# Substitutions in a helical minibinder against NusB

The target is the transcription antitermination protein NusB from Ferrovibrio. Every structure and outcome here comes from computation, and none from measurement.

Target sequence: MSDGGQRRGARTDRPAGRRSVARLFAVQALYEIEFGGTNPEAVIADFRTNRQSEEIEGVQMREADADWFAEVVRGVARQQAEVDRVIKDAMPRVDALDRMEAILRYALRCAAYEIIARIDVPATTVIDEYLGIVRAFFGPREIKLANGVIDAVARKLRPGEFTA

Starting binder sequence: NKKKEKLLKKVLRLFRLLFIIEQRIRRLKKKKKNNKNSSEDEEKLKKAEKKKKKALRLFNPAMDLAYTLQKKKKKKKK

Backbone model:
Amino acid sequence: MSDGGQRRGARTDRPAGRRSVARLFAVQALYEIEFGGTNPEAVIADFRTNRQSEEIEGVQMREADADWFAEVVRGVARQQAEVDRVIKDAMPRVDALDRMEAILRYALRCAAYEIIARIDVPATTVIDEYLGIVRAFFGPREIKLANGVIDAVARKLRPGEFTA
Amino acid sequence: NKKKEKLLKKVLRLFRLLFIIEQRIRRLKKKKKNNKNSSEDEEKLKKAEKKKKKALRLFNPAMDLAYTLQKKKKKKKK
Repeated sequence: MSDGGQRRGARTDRPAGRRSVARLFAVQALYEIEFGGTNPEAVIADFRTNRQSEEIEGVQMREADADWFAEVVRGVARQQAEVDRVIKDAMPRVDALDRMEAILRYALRCAAYEIIARIDVPATTVIDEYLGIVRAFFGPREIKLANGVIDAVARKLRPGEFTA
Repeated sequence: NKKKEKLLKKVLRLFRLLFIIEQRIRRLKKKKKNNKNSSEDEEKLKKAEKKKKKALRLFNPAMDLAYTLQKKKKKKKK
């Protein structure tokens, strides 16, 4: 006999859902791939095997959406040239995406990939999610830059979501 | 290259710590903005912001070093 007592209170009180955790780990994994020289499929396989969330500061992180993690990591790694082209086209004053802090660069790459490939996710959701990650590491200037770039990417690739 | 491996582990742990601290800060600031925070919540917010500054002082140099080491590796790639 299964007890179907799902609690709605958990949704109103959770700061990071399974997909939000997956996005964080995807940014981390892409940095690790570049720094460590490992390949995306090896990182994805290891992630699927190791399912337990790390406890930090007495808080258990939610179990990441493993399929979403794999989607984002694989997508960015395989389509980096297109992803970078889209970002560079949206930058207000491009010096170089390559000169950005790595965390900012990978957050932008993941955001752009989702906007390109996951039309089932509202662009405003993608913007909010990746700004939440950027905010952890950077101040107002970088947050404003990331917001402007991701918003510009979203408006160019998904004008129908913004024409109102 | 145990030194590079240790640096990477440090960067990744600080990365996750900073995210957790930021989520806590955002939650507490939302309560404050909505006038629902307690004096305990205000103290928690100040402590979390102090922890974030402390973690960033460790994270930023570690990240800079990791980036620098990776740039040198790419220039030497055959």

The 78-residue binder lays two helices against NusB. On helix 1, Phe15, Leu18 and Phe19 cover a hydrophobic patch that includes target Leu24, Ile103, Ile133 and Phe137, while binder Leu17 and Ile20 meet a target loop carrying Ile56, Glu57 and Met61. Helix 2 runs from target Arg135 and Ala136 across to target Tyr31, Glu34 and Phe35.

Each mutant is made from, and compared with, the best design so far, called the baseline. Substituted residues always belong to the binder.

## 1. Positions 26 and 59

This mutant has glutamate in place of Arg26, which lies near the like charge of target Arg135, and valine in place of Phe59, which rests on target Phe137. Predicted affinity decreases. Glu26 only grazes target Arg135, Val59 makes no lasting contact, and binder Met63 leaves target Tyr31. The lost aromatic packing probably outweighs any relief of charge repulsion.

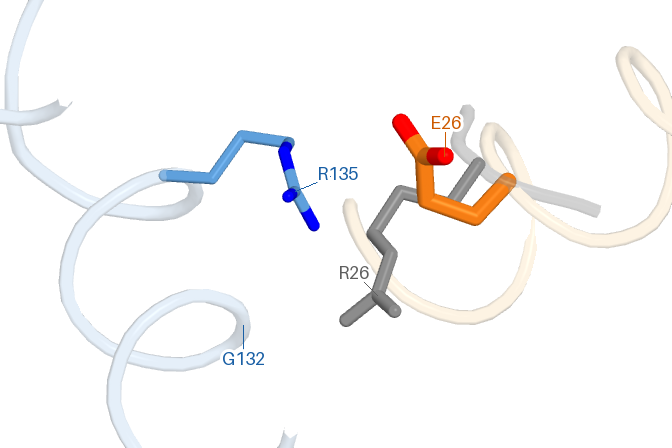
Glutamate (orange) in place of binder Arg26 (gray), with target Gly132 and Arg135 (blue). Here and below, any dashes link polar atoms that lie close in one sampled model; only those that persist from model to model count as bonds in the text.

## 2. Positions 12 and 13

Methionine goes in place of Leu12, which touches target Gln28, and leucine in place of Arg13, the salt-bridge partner of target Glu54. The prediction is essentially unchanged. Met12 reaches target Tyr31 and makes a backbone hydrogen bond with target Gln28, while Leu13 meets target Ile56. The added packing may simply offset the lost salt bridge.

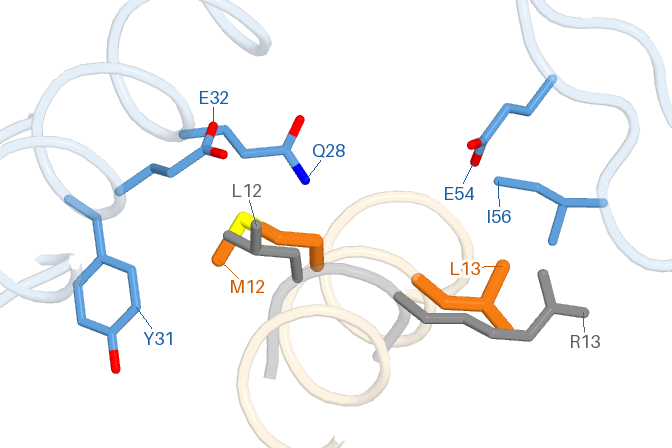
Methionine and leucine in place of binder Leu12 and Arg13, with target Gln28, Tyr31, Glu54 and Ile56.

## 3. Positions 17, 22 and 23

The substitutions are isoleucine in place of Leu17, phenylalanine in place of Glu22 and isoleucine in place of Gln23. Leu17 lies on target Ile56 and Glu57, Glu22 lies on target Arg135 and Ala136, and Gln23 has no regular partner. The calculation strongly disfavors the mutant. No reliable binding geometry emerges, so contacts cannot identify the cause.

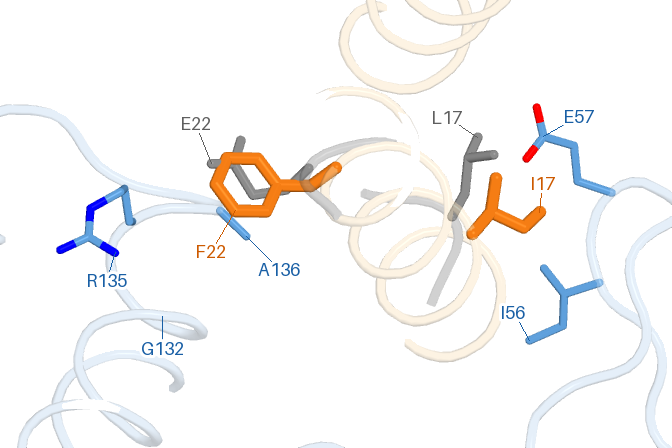
Phenylalanine and isoleucine in place of binder Glu22 and Leu17, with target Ile56, Glu57, Arg135 and Ala136.

## 4. Positions 15, 19 and 23

Here glutamate stands in place of Phe15, leucine in place of Phe19 and isoleucine in place of the unengaged Gln23. Phe15 sits among target Leu24, Val27, Gln28, Ile103 and Phe137, and Phe19 touches target Leu24 and Ile133. The mutant is predicted to bind more weakly, and its placement is uncertain. Burying a carboxylate in a hydrophobic patch is a plausible cost.

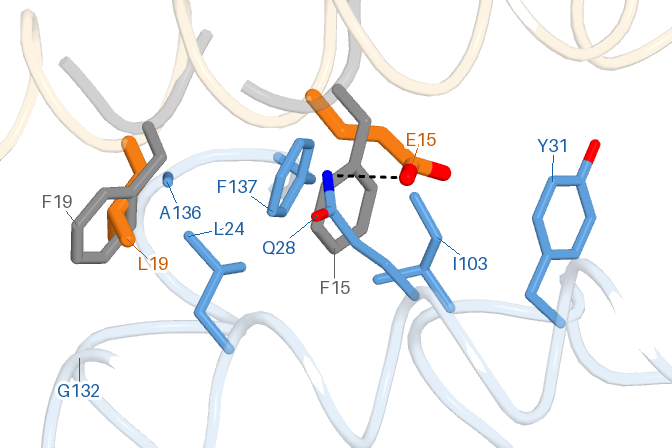
Glutamate and leucine in place of binder Phe15 and Phe19, with target Leu24, Gln28, Ile103 and Phe137.

## 5. Positions 26 and 27

This mutant carries histidine in place of Arg26, near target Arg135, and tryptophan in place of Arg27, which brushes target Pro15. Predicted affinity holds about level. Neither ring engages NusB appreciably, although binder Glu22 gains a salt bridge to target Arg135. Both positions seem peripheral in this baseline.

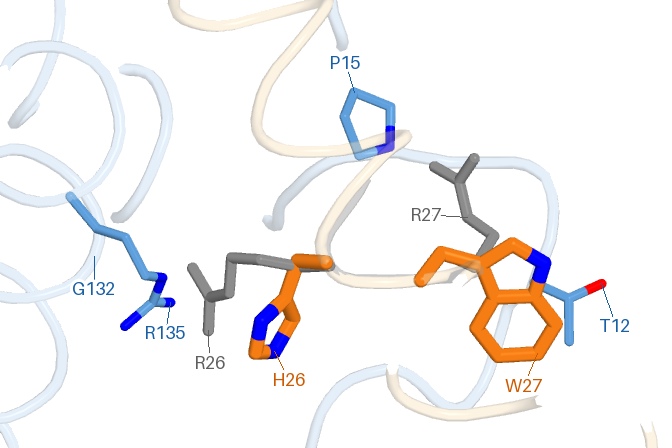
Tryptophan and histidine in place of binder Arg27 and Arg26, with target Thr12, Pro15 and Arg135.

## 6. Positions 12 and 16

Phenylalanine goes in place of Leu12, which touches target Gln28, and asparagine in place of Arg16, which lies on target Phe25 and pairs with target Glu54. Predicted affinity increases, and this mutant becomes the baseline.

Phe12 spreads across target Gln28, Tyr31 and Glu32. Asn16 hydrogen-bonds to target Gln28 and touches target Met61. A broad ring and a short amide appear to fit around the same glutamine, though their contributions are not separated here.

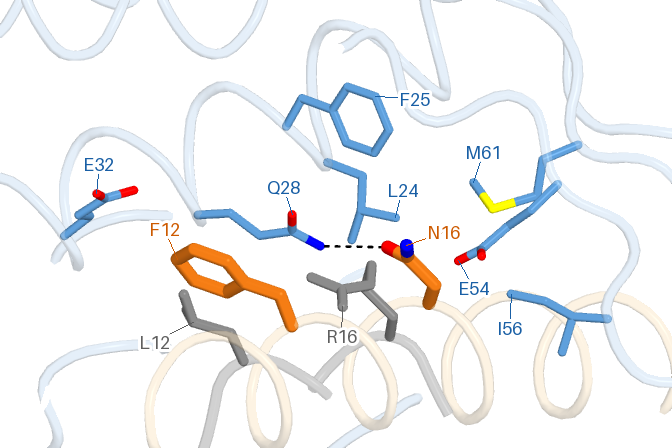
Asparagine and phenylalanine in place of binder Arg16 and Leu12, with target Phe25, Gln28, Glu32, Glu54 and Met61.

## 7. Positions 20, 27 and 36

The substitutions are tryptophan in place of Ile20, alanine in place of Arg27 and histidine in place of Lys36. Ile20 contacts target Ile56, Val59 and Met61, Arg27 now pairs with target Asp13, and the loop residue Lys36 has no stable partner. The predicted effect is negative. Trp20 trades target Ile56 for target Val21, and neither Ala27 nor His36 engages. The ring's bulk or the missing salt bridge could be responsible.

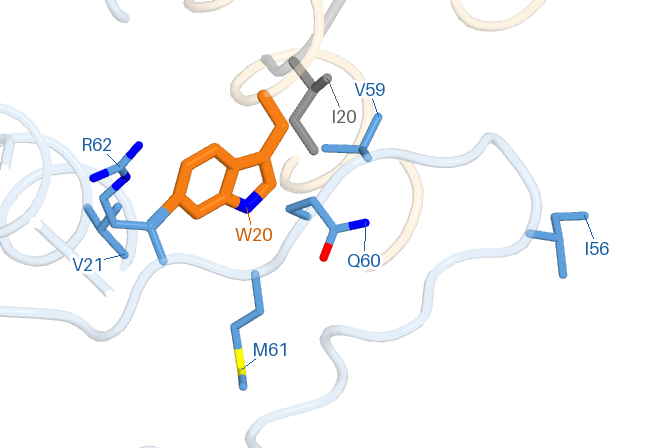
Tryptophan in place of binder Ile20, with target Val21, Ile56, Val59 and Met61.

## 8. Positions 8 and 56

Valine stands in place of Leu8, which covers target Tyr31, Glu32 and Phe35, and glutamate in place of Leu56, which skims target Ala136 and Phe137. The mutant comes out behind in the prediction. Val8 retains only target Glu32, and Glu56 finds no partner. Valine is probably too short to reach the aromatic rings, and a charge beside the hydrophobic patch may add to the cost.

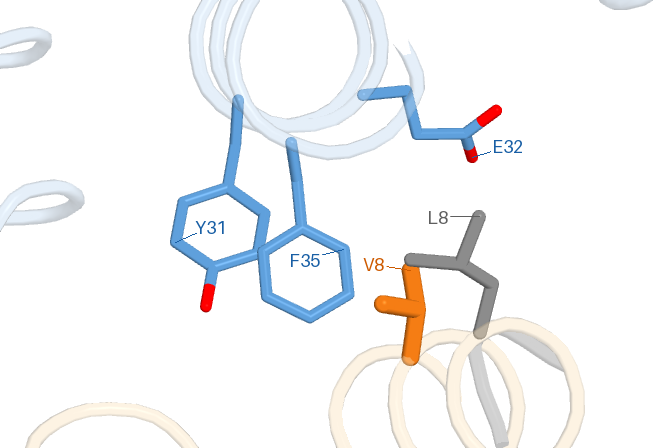
Valine in place of binder Leu8, with target Tyr31, Glu32 and Phe35.

## 9. Positions 18, 19 and 51

This mutant has phenylalanine in place of Leu18, tyrosine in place of Phe19 and alanine in place of Lys51. Leu18 touches target Phe137, Phe19 meets target Ala16, Leu24 and Ile133, and Lys51 pairs with target Glu57. Predicted affinity decreases sharply. Without a dependable model of the complex, crowding by the larger side chains is only a guess at the cause.

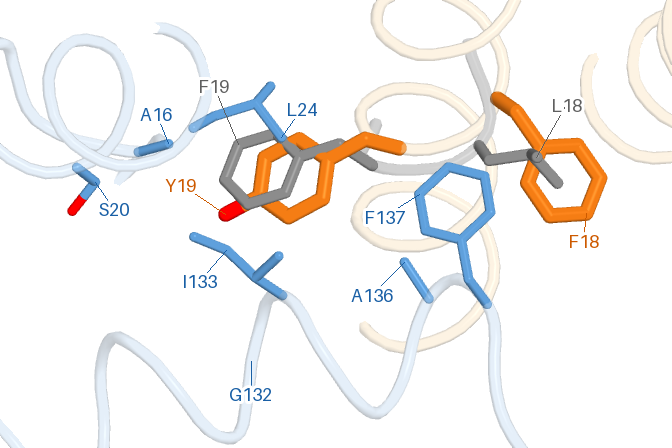
Tyrosine and phenylalanine in place of binder Phe19 and Leu18, with target Ala16, Leu24, Ile133 and Phe137.

## 10. Positions 20 and 22

Histidine goes in place of Ile20, which contacts target Ile56, Val59 and Met61, and serine in place of Glu22, which lies on target Arg135 and Ala136. The calculation shows no clear preference, and the baseline stays. His20 meets target Ile56, Glu57 and Val59, and Ser22 keeps target Ala136. The target loop apparently accepts a modest polar ring.

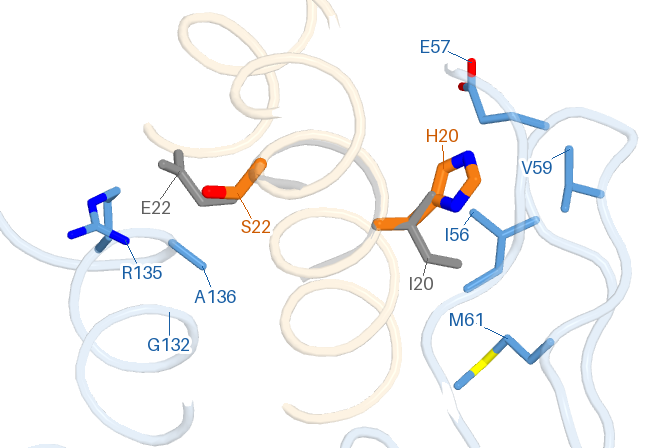
Histidine and serine in place of binder Ile20 and Glu22, with target Ile56, Glu57, Val59 and Ala136.

## 11. Positions 7, 22 and 52

The substitutions are phenylalanine in place of the unengaged Leu7, tryptophan in place of Glu22 and isoleucine in place of Lys52. Glu22 and Lys52 both contact target Arg135 and Ala136, the lysine hydrogen-bonding to the arginine's backbone. The mutant is predicted to bind far more weakly and cannot be placed reliably. As in mutant 3, a large aromatic at position 22 is a suspect, but it is not tested alone.

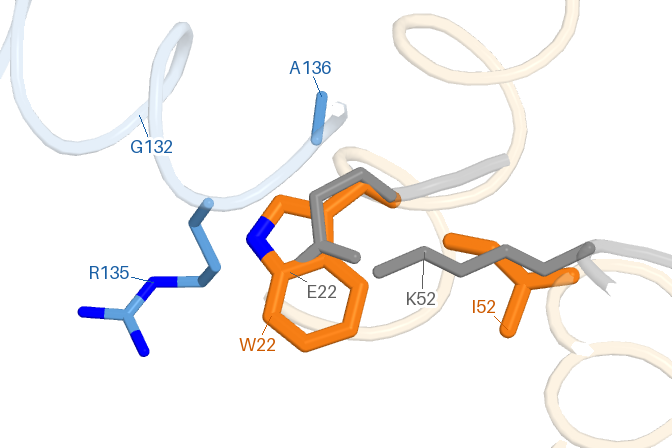
Tryptophan and isoleucine in place of binder Glu22 and Lys52, with target Gly132, Arg135 and Ala136.

## 12. Positions 12 and 59

Valine stands in place of Phe12, which spans target Gln28, Tyr31 and Glu32, and isoleucine in place of Phe59, which touches target Ile103 and Phe137. The pair is disfavored by the calculation. Val12 loses target Tyr31, and Ile59 loses target Ile103. These smaller, branched side chains likely lack the reach of the rings.

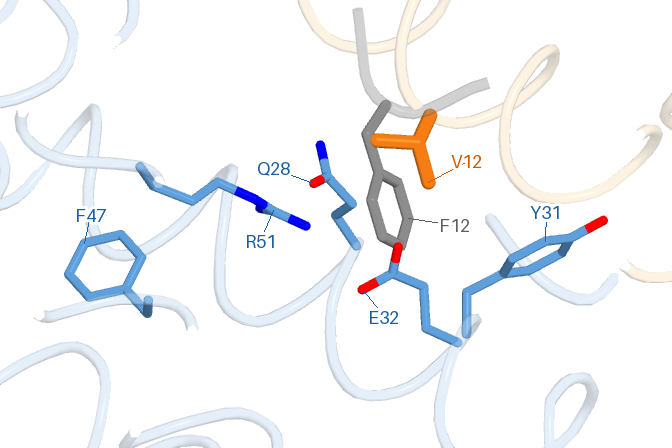
Valine in place of binder Phe12, with target Gln28, Tyr31, Glu32 and Phe47.

## 13. Positions 20 and 24

This mutant carries serine in place of Ile20, which rests on target Ile56, Val59 and Met61, and proline in place of Arg24, which pairs with target Asp13 and hydrogen-bonds to the backbone of target Glu57. Predicted affinity decreases. Ser20 keeps only target Val59, and Pro24 just brushes target Thr12. Beyond the lost contacts, proline may distort helix 1.

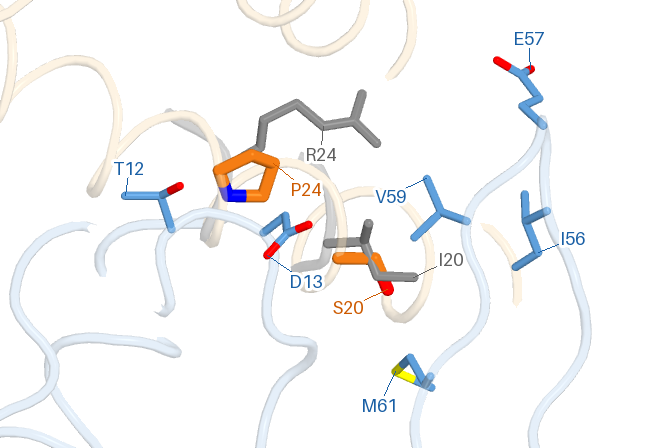
Serine and proline in place of binder Ile20 and Arg24, with target Thr12, Asp13, Glu57 and Val59.

## 14. Positions 15, 52 and 66

The substitutions are methionine in place of Phe15, tyrosine in place of Lys52 and histidine in place of Ala66. Phe15 contacts target Val27, Gln28, Ile103 and Phe137. Lys52 touches target Ala136 and the backbone of target Arg135, and Ala66 meets target Phe35. The mutant comes out far ahead in the prediction and becomes the baseline.

Met15 keeps target Gln28, Ile103 and Phe137. Tyr52 hydrogen-bonds to the backbone of both target Arg135 and Ala136, and His66 lies against target Tyr31 and hydrogen-bonds to it. The new bonds may anchor helix 2 while flexible methionine adapts to the patch, but no single substitution can be credited.

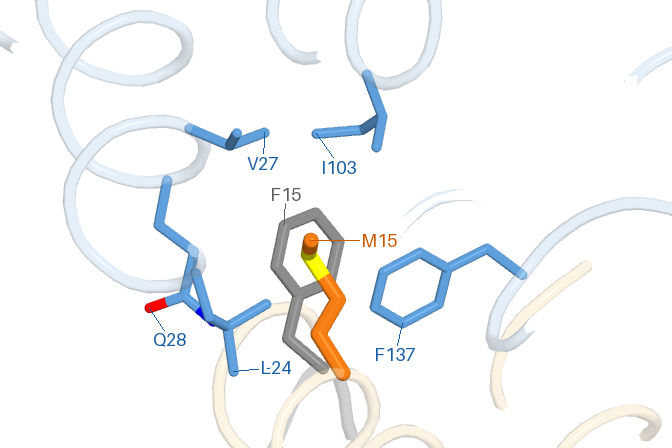
Methionine in place of binder Phe15, with target Leu24, Val27, Gln28, Ile103 and Phe137.

## 15. Positions 26 and 34

Glutamine goes in place of Arg26, which leans on target Arg135, and arginine in place of Asn34, which has no lasting contact. The predicted effect is neutral. Gln26 still touches target Arg135, and Arg34 stays unengaged. As in mutant 5, removing the like charge seems to gain little.

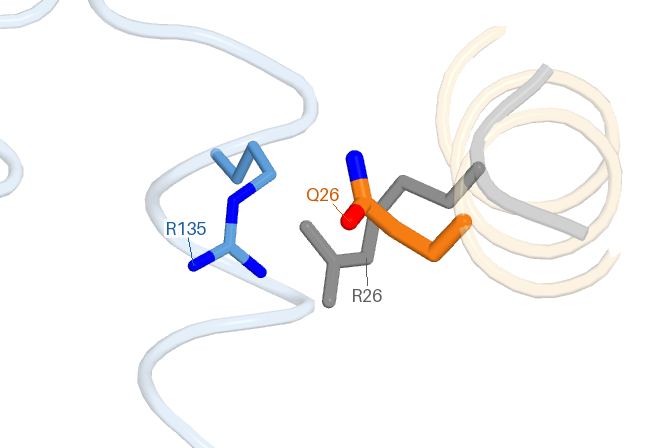
Glutamine in place of binder Arg26, with target Arg135.

## 16. Positions 20, 51 and 63

This mutant has histidine in place of Ile20, glutamine in place of Lys51 and lysine in place of Met63. Ile20 touches target Ile56 and Met61, Lys51 pairs with target Glu57, and Met63 lies on target Tyr31 and Ile103. Predicted affinity stays about the same. His20 meets target Val59 and Met61, and Gln51 loses the salt bridge. Lys63 keeps target Ile103 and pairs with target Glu101, which may compensate.

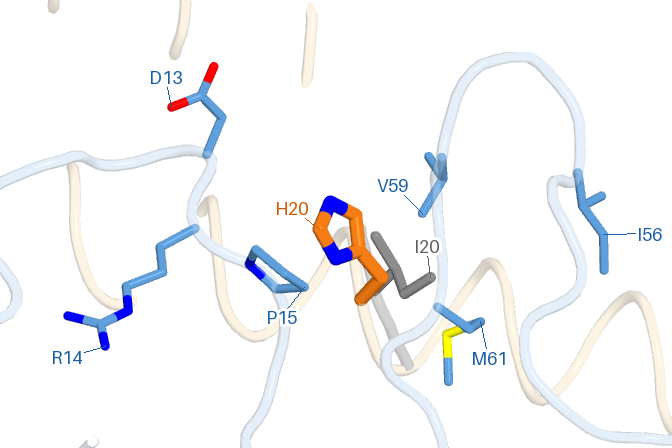
Histidine in place of binder Ile20, with target Ile56, Val59 and Met61.

## 17. Positions 22 and 59

Aspartate stands in place of Glu22, which contacts target Arg135 and Ala136, and proline in place of Phe59, which rests on target Phe137. The mutant is predicted to bind more weakly. Asp22 forms a salt bridge with target Arg135, but Pro59 loses contact and the binder shifts. Binder Met63 loses its packing, and binder His66 its hydrogen bond to target Tyr31. Proline probably unsettles helix 2 as well as removing the ring.

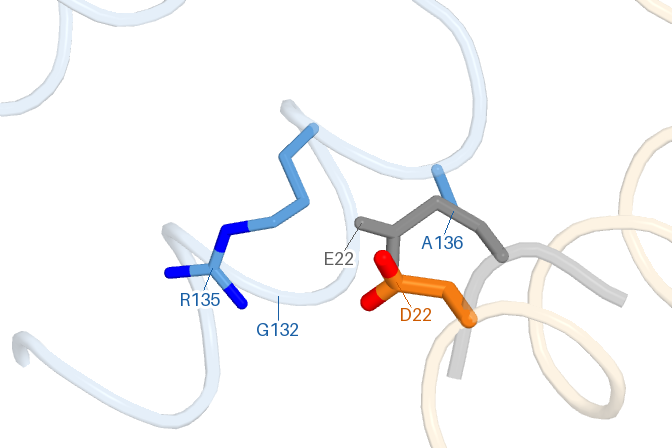
Aspartate in place of binder Glu22, with target Gly132, Arg135 and Ala136.

## The resulting design

The best design is mutant 14, predicted to bind far more tightly than the start. It carries Phe12 and Asn16 from mutant 6, together with Met15, Tyr52 and His66.

Final binder sequence: NKKKEKLLKKVFRLMNLLFIIEQRIRRLKKKKKNNKNSSEDEEKLKKAEKKYKKALRLFNPAMDLHYTLQKKKKKKKK

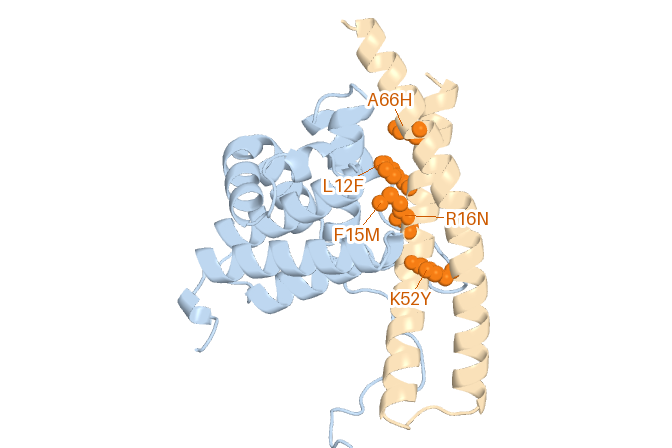
The final complex, with NusB pale blue, the binder pale orange and side chains that differ from the start as orange spheres.

## What NusB wants from a binder

Substitutions always come in groups here, so preferences at single positions are inferred. The predictions favor a hydrophobic center, with binder Met15, Leu18, Phe19 and Phe59 over target Leu24, Ile103, Ile133 and Phe137. Every mutant that replaces Phe19 or Phe59 falls behind. Nearby, binder Leu8 and Phe12 have the reach to cover target Tyr31, and a medium-sized residue at binder position 20, isoleucine or histidine, suits the target loop around Val59.

Around this center, the predictions favor neutral hydrogen-bonding groups: binder Asn16 for target Gln28, binder Tyr52 for the backbone of target Arg135 and Ala136, and binder His66 for target Tyr31. Trading peripheral salt bridges or removing the charge at binder position 26 brings no evident gain.

On the binder, the predictions argue against a negative charge at position 15, valine at 8 or 12, tryptophan or serine at 20, large aromatics at 22, and proline within either helix.